# A helical minibinder against the bacterial UPF0122 protein GX930_02095

Target sequence: MIEKLARMAMLYDFYGQLLTAKQQRMMELFYHDDLSLSEIAQEYGISRQAVYDILKRTEKILEGYERKLQLLEKFQEQEKRIARIRELVILTQETRNLDYLSHISAIIQEINELERK

Starting minibinder, 83 residues: SKAERELRSAISWAKNSPASPKEKLAALFKKLQPFLEDAHRNAGEAESEEEEDEEEERWHKLVSSALEVLAELLKEQDELDSQ

A model of the two together, with the target as the first chain:
Amino acid sequence: MIEKLARMAMLYDFYGQLLTAKQQRMMELFYHDDLSLSEIAQEYGISRQAVYDILKRTEKILEGYERKLQLLEKFQEQEKRIARIRELVILTQETRNLDYLSHISAIIQEINELERK
Amino acid sequence: SKAERELRSAISWAKNSPASPKEKLAALFKKLQPFLEDAHRNAGEAESEEEEDEEEERWHKLVSSALEVLAELLKEQDELDSQ
């Protein structure tokens, strides 16, 4: 559940500007401000089910945008490359094996090639 | 509609422009922003929940169409860069 919440928050960071004002506000109240469905319903004067339906529809829309652009996926792949570099730095320090530096250089080259767009 | 007309104009500009794909993406988002503001206002002015849902759906279909074109432009740039 925490992983799913984090995913939606990140999708909102990438694509939230493409949502309607009502969708933006409800996503912010639920995912950033940690309000319950009941608390959001009280604020808007609508049913808890209506809040749930709006959030689920919005999540589906954000996933649709991600299917087309994959901005989050691309970000997460780059995060994996950076994490691998960090591991290799630690291995170099612990083992004094300089061969790990060539692995780091290769990953940096991959990052540079992906950013040459 | 007005939003569709402006989006088609932005797509035509992107296809004909020498700008980079990143610049094209930023320009498309910038051109969509006034229609996003109008959509926010129109959703608040809908006469019923059914009418509000229909306006929202039209907006997201338009956005989805724009993102498909943008994804194609970004894919073309990726192919050129890997040569």

The site on GX930_02095 was mostly helical. One part ran from Q17 to Q24, with L19 and T20 in a connecting loop. Another comprised R57, I61, Y65, K68 and L69, mixing positive charges with hydrophobic side chains. I46 and the C-terminal R116 and K117 completed it.

All structures and binding effects described here were predicted by computation, and none was measured in an experiment. Each round compared a variant with the reference, the best design up to that point, and mutations were carried forward only when the variant became the new reference.

## Helix 3 opposite target Y65, K68 and L69

In round 1, L67→V gave stronger predicted binding than the starting design and became the reference. The starting binder could not be placed reliably on the target, whereas V67, on binder helix 3, settled against target Y65, K68 and L69. Valine is hydrophobic like leucine but shorter, and probably let the helix approach this patch without crowding it.

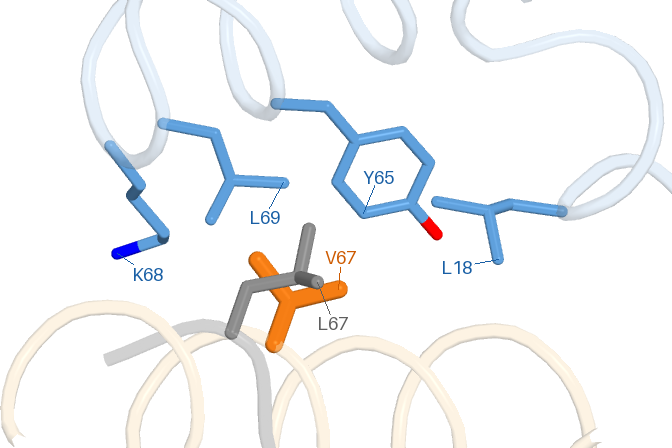
Binder L67→V beside target L18, Y65, K68 and L69, with the old side chain in gray, the new one in orange and target residues in blue. In every panel, a dashed line is a polar contact in that particular model; some don't hold up in repeat predictions, and the text doesn't count them.

Carrying E68→D, the binder of round 2 was essentially unchanged in modelled binding, and the reference stood. Glutamate and aspartate both lay against target K68 and formed a salt bridge with it, so either length apparently served. New contacts from binder E56 to target T20 and from binder S64 to target K68, the latter a hydrogen bond, brought no evident benefit.

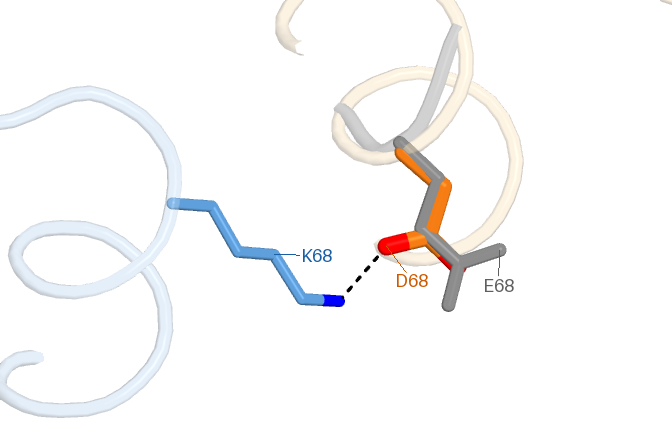
Binder E68→D beside target K68.

## The target's L18–T20 segment and the surrounding face

Round 3 gave reason to expect that W59→E made binding far weaker. In the reference, W59 on helix 3 hydrogen-bonded to the backbone of target L18 and covered L18, L19 and T20. The variant had no dependable binding geometry. Glutamate offers neither a ring nor a side-chain hydrogen-bond donor, and its charge was probably ill suited to lying near a backbone carbonyl.

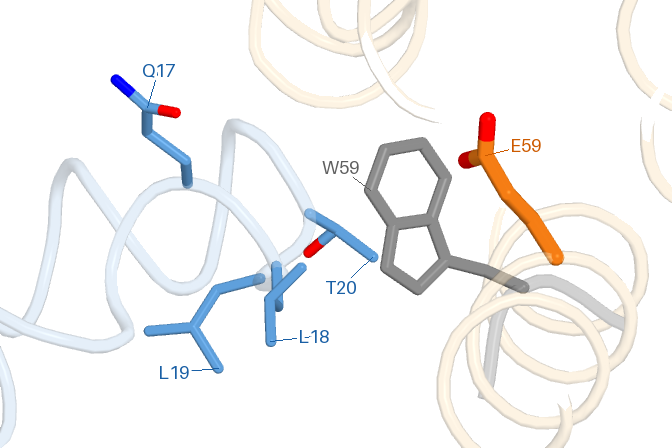
Binder W59→E, laid onto the reference pose, with target Q17, L18, L19 and T20.

Against the reference, S64→P in round 4 was predicted to bind more weakly. Binder S64 had only grazed target Y65, yet with proline the binder's placement became uncertain. Proline lacks the backbone NH that a helix needs, so distortion of helix 3 was a likelier cause than the loss of so light a contact.

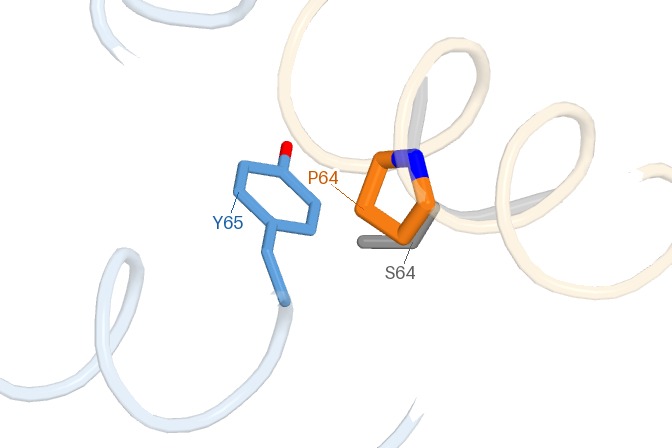
Binder S64→P beside target Y65.

With E56→N and V67→E together, the binder of round 5 was severely impaired in computed binding. E56, on helix 3, had made a hydrogen bond to target Q23 and a salt bridge to R57, while binder V67 had occupied the patch of target Y65, K68 and L69. No reliable complex remained. One mutation removed a paired charge and the other put a charge on a largely nonpolar surface, but their effects could not be separated.

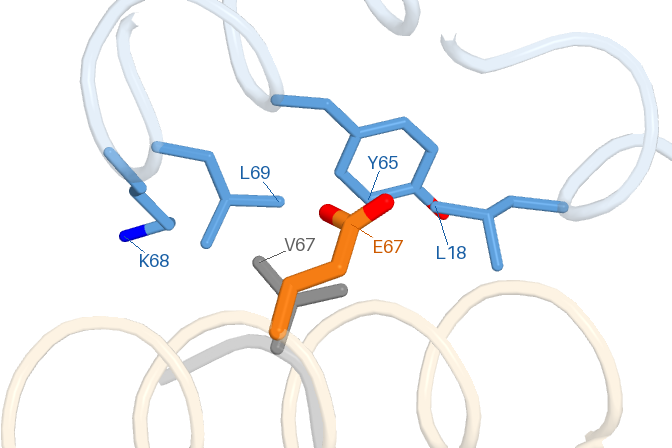
Binder V67→E, laid onto the reference pose, with target L18, Y65, K68 and L69.

In round 6, H40→L and V63→I were jointly expected to make binding much weaker. From binder helix 2, H40 had rested against target Q17, A21 and Q24, hydrogen-bonding to Q24 and the L19 backbone. From helix 3, V63 had met target L18 and Y65. The variant found no convincing position. Leucine cannot make histidine's side-chain hydrogen bonds, and isoleucine needs more room than valine, so either mutation, or both, could have been responsible.

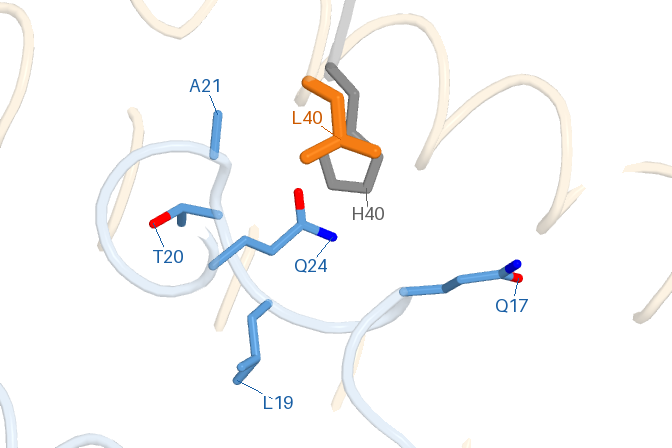
Binder H40→L, laid onto the reference pose, with target Q17, L19, T20, A21 and Q24.

Set against the reference, W59→A in round 7 was far weaker in predicted binding. Alanine removed the ring that had covered target L18, L19 and T20 and bonded to the L18 backbone, and the complex became poorly defined. Since a small neutral residue also fared badly, the charge of glutamate was unlikely to be the whole explanation in round 3.

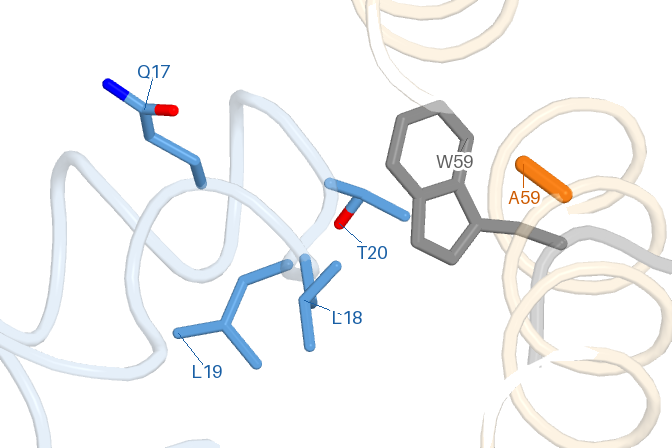
Binder W59→A beside target Q17, L18, L19 and T20.

Carrying W59→H, the binder of round 8 was greatly improved in modelled binding and became the reference, with V67 retained. H59 kept the hydrogen bond to the target L18 backbone and the contact with T20, but gave up tryptophan's packing against L18 and L19. Binder E56 now leaned on target T20 and R57, and binder H60 on target Y65, while binder L36 and H40 drew away from target Q17.

Histidine and tryptophan share a ring NH that glutamate and alanine lack. The four residues together suggested that this donor mattered, and that supplying it from a smaller ring let helix 3 seat more closely.

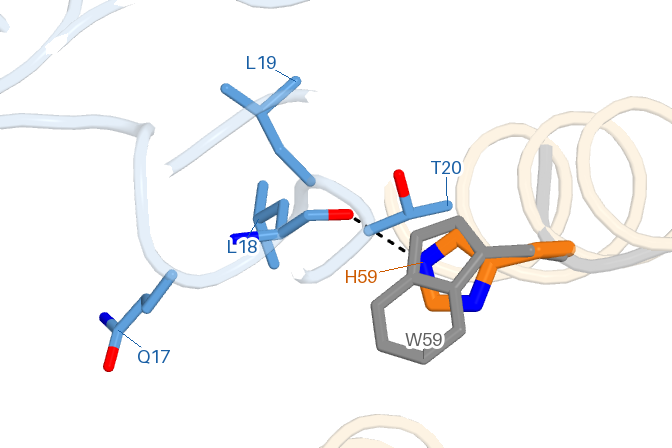
Binder W59→H beside target Q17, L18, L19 and T20.

## Around target K68 and L18

There was reason to expect weaker binding from A71→D in round 9. A71, on helix 3, had sat against target K68, whereas aspartate only brushed K68 and L69. Binder E56 also lost its packing against target R57. An acid near a lysine can look attractive, but no salt bridge appeared, and alanine's methyl group probably suited the hydrocarbon stem of the lysine better.

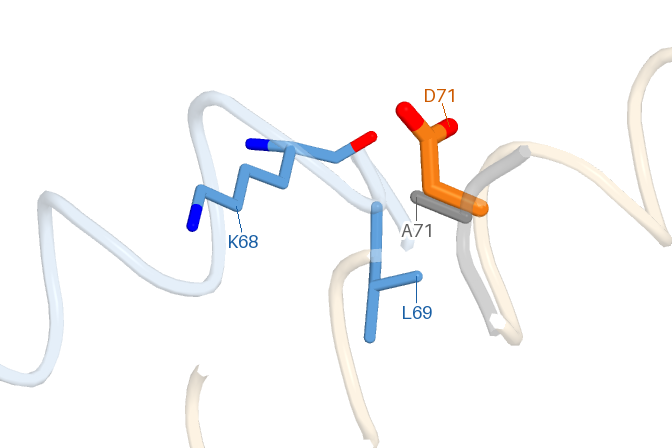
Binder A71→D beside target K68 and L69.

Compared with the reference, L36→V in round 10 gave far weaker computed binding. L36 had reached from helix 2 to target L18, while valine merely skimmed Q17 and L18. A distant contact between binder D78 and target K117 also disappeared. The same shortening had been favorable at binder position 67, but here leucine's length seemed necessary to reach its hydrophobic partner.

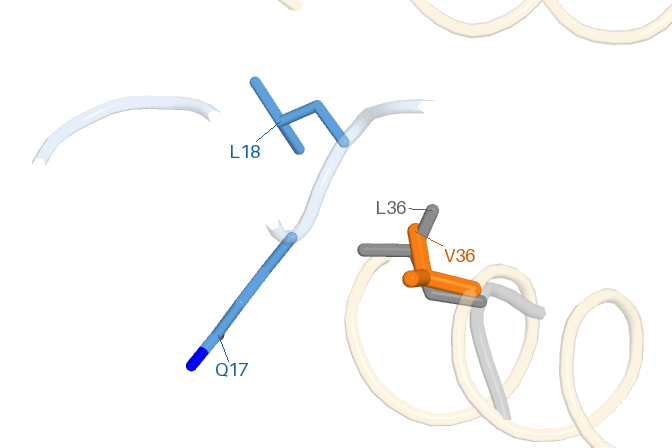
Binder L36→V beside target Q17 and L18.

With E68→D, now alongside H59, the binder of round 11 was about level with the reference in predicted binding. Aspartate preserved the contact with target K68 and added a salt bridge that glutamate lacked in this reference, while binder D78 lost touch with target K117. The added ion pair may have been worth little because water competes for surface charges. E68 was kept.

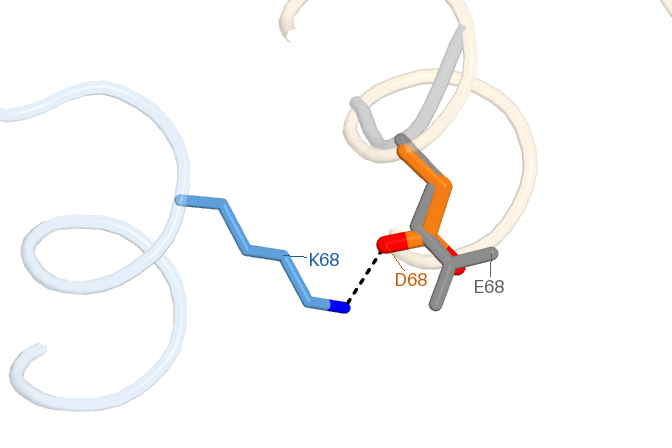
Binder E68→D with target K68.

## The L18–Y65 patch and target K22

Round 12 gave grounds to expect that V63→Y made binding far weaker. Binder V63 had nestled against target L18 and Y65, and with tyrosine no trustworthy arrangement emerged. A long aromatic side chain with a polar tip was probably too large for a space that valine already filled.

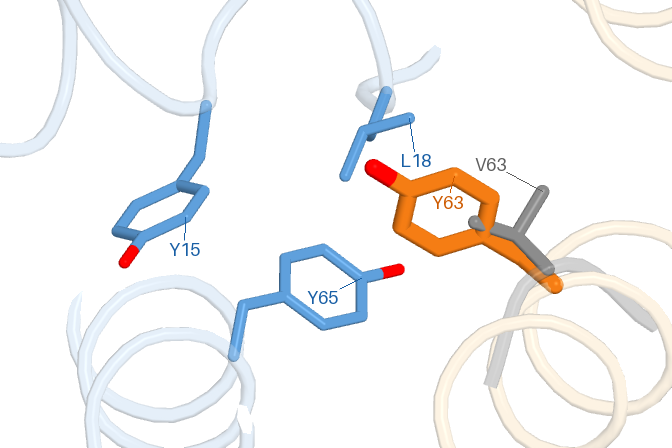
Binder V63→Y, laid onto the reference pose, with target Y15, L18 and Y65.

Relative to the reference, E52→L in round 13 was weaker in modelled binding. E52, early in helix 3, had formed a salt bridge with target K22, which leucine hardly reached. Binder H59 gained contact with target L19, but binder E56 lost its packing against target R57. The simplest reading was that this position contributed through charge, which a hydrophobic side chain could not replace.

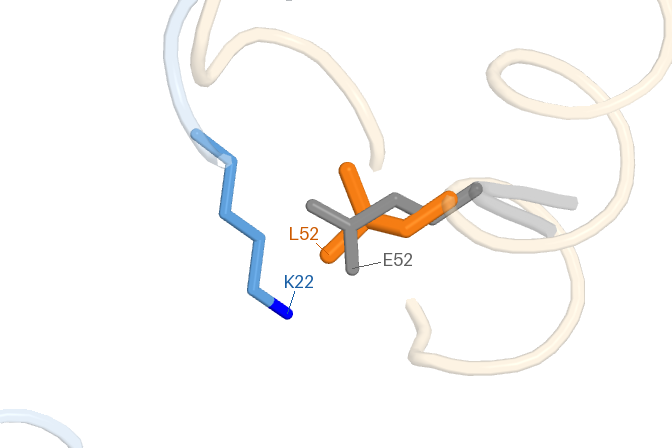
Binder E52→L beside target K22.

Bearing V63→W, the binder of round 14 was heavily impaired in predicted binding. Valine's fit against target L18 and Y65 gave way to an unresolved placement. Tryptophan, like tyrosine, probably wedged the surfaces apart. A size limit would also fit the isoleucine of round 6, although that mutation was never tested alone.

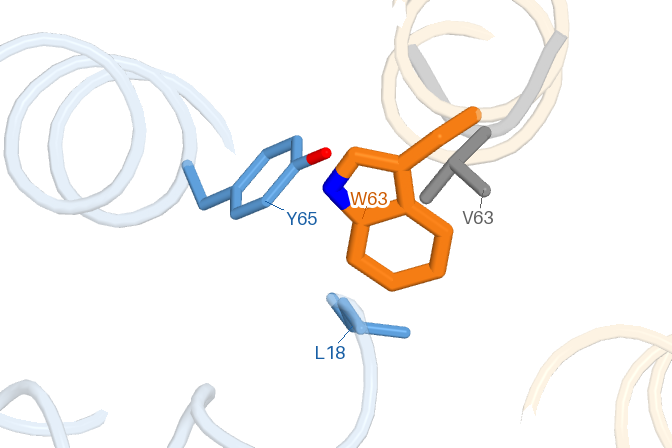
Binder V63→W, laid onto the reference pose, with target L18 and Y65.

## Helix 3 opposite target L69, R57 and the C-terminus

In round 15 there was reason to expect that L70→I and L74→Y together made binding stronger, and both joined V67 and H59 in the reference. Binder L70 had made no persistent contact, and I70 lightly touched target L69. Binder L74 had only grazed that same leucine, whereas Y74 lay against it. The broader ring plausibly extended the hydrophobic interface, but neither mutation was isolated, so the gain belonged to the pair.

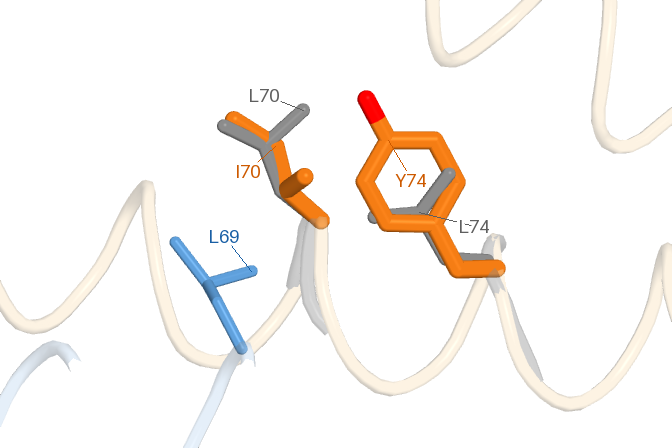
Binder L70→I and L74→Y beside target L69.

Against this reference, E56→W in round 16 gave far weaker computed binding. Binder E56 had fitted among target T20, Q23 and R57, with a hydrogen bond to Q23 and a salt bridge to R57. The variant could not be positioned with any certainty. Tryptophan removed the charge and added bulk in a polar niche, and both changes may have counted.

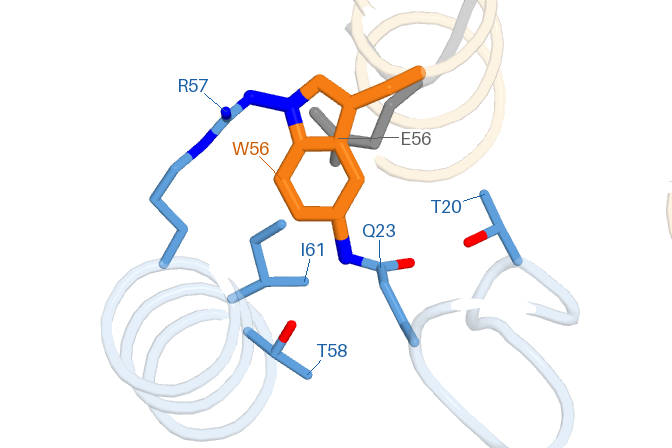
Binder E56→W among target T20, Q23, R57, T58 and I61.

Carrying E68→D and D81→Y, the binder of round 17 was practically unchanged in predicted binding, and neither mutation was kept. D68 again added a salt bridge to the existing contact with target K68. Near the end of helix 3, D81 had brushed target R116 and K117, while Y81 rested on R116. Because E68→D alone had been neutral in earlier references, the tyrosine contact probably added little too.

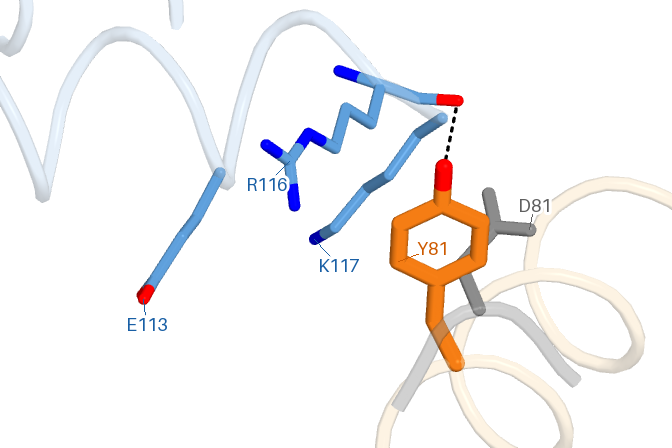
Binder D81→Y beside target E113, R116 and K117.

## The interface as a whole

The best design was that of round 15, which carried W59→H, L67→V, L70→I and L74→Y. It had a confidently modelled interface and was predicted to bind far better than the start.

Final sequence: SKAERELRSAISWAKNSPASPKEKLAALFKKLQPFLEDAHRNAGEAESEEEEDEEEERHHKLVSSAVEVIAELYKEQDELDSQ

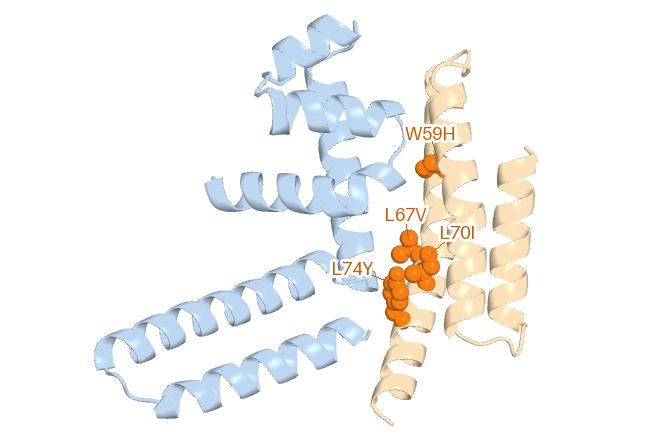
The final complex, with the target in pale blue, the binder in pale orange and the side chains that differ from the start as orange spheres.

The predictions favored a binder that met this target mainly through helix 3, with hydrophobic side chains matched in size to their sites. Compact valines suited binder positions 63 and 67, across target L18, Y65, K68 and L69, while position 36 on helix 2 called for the longer leucine to reach target L18. Alanine was preferred to aspartate at 71, and I70 with Y74 was favored as a pair beside target L69.

Among polar contacts, the predictions favored histidine at binder position 59, bonded to the target L18 backbone, and glutamates at 52 and 56, paired with target K22 and R57. Binder H40 lay against target A21, and binder H60 met target I61 and hydrogen-bonded to Y65, though neither histidine was tested alone. Either acid served at binder position 68, and 81 appeared tolerant. The changes to avoid, by these predictions, were large aromatics at 56 or 63, glutamate or alanine at 59, a shortened side chain at 36, leucine in place of the acid at 52, and proline within the helix at 64.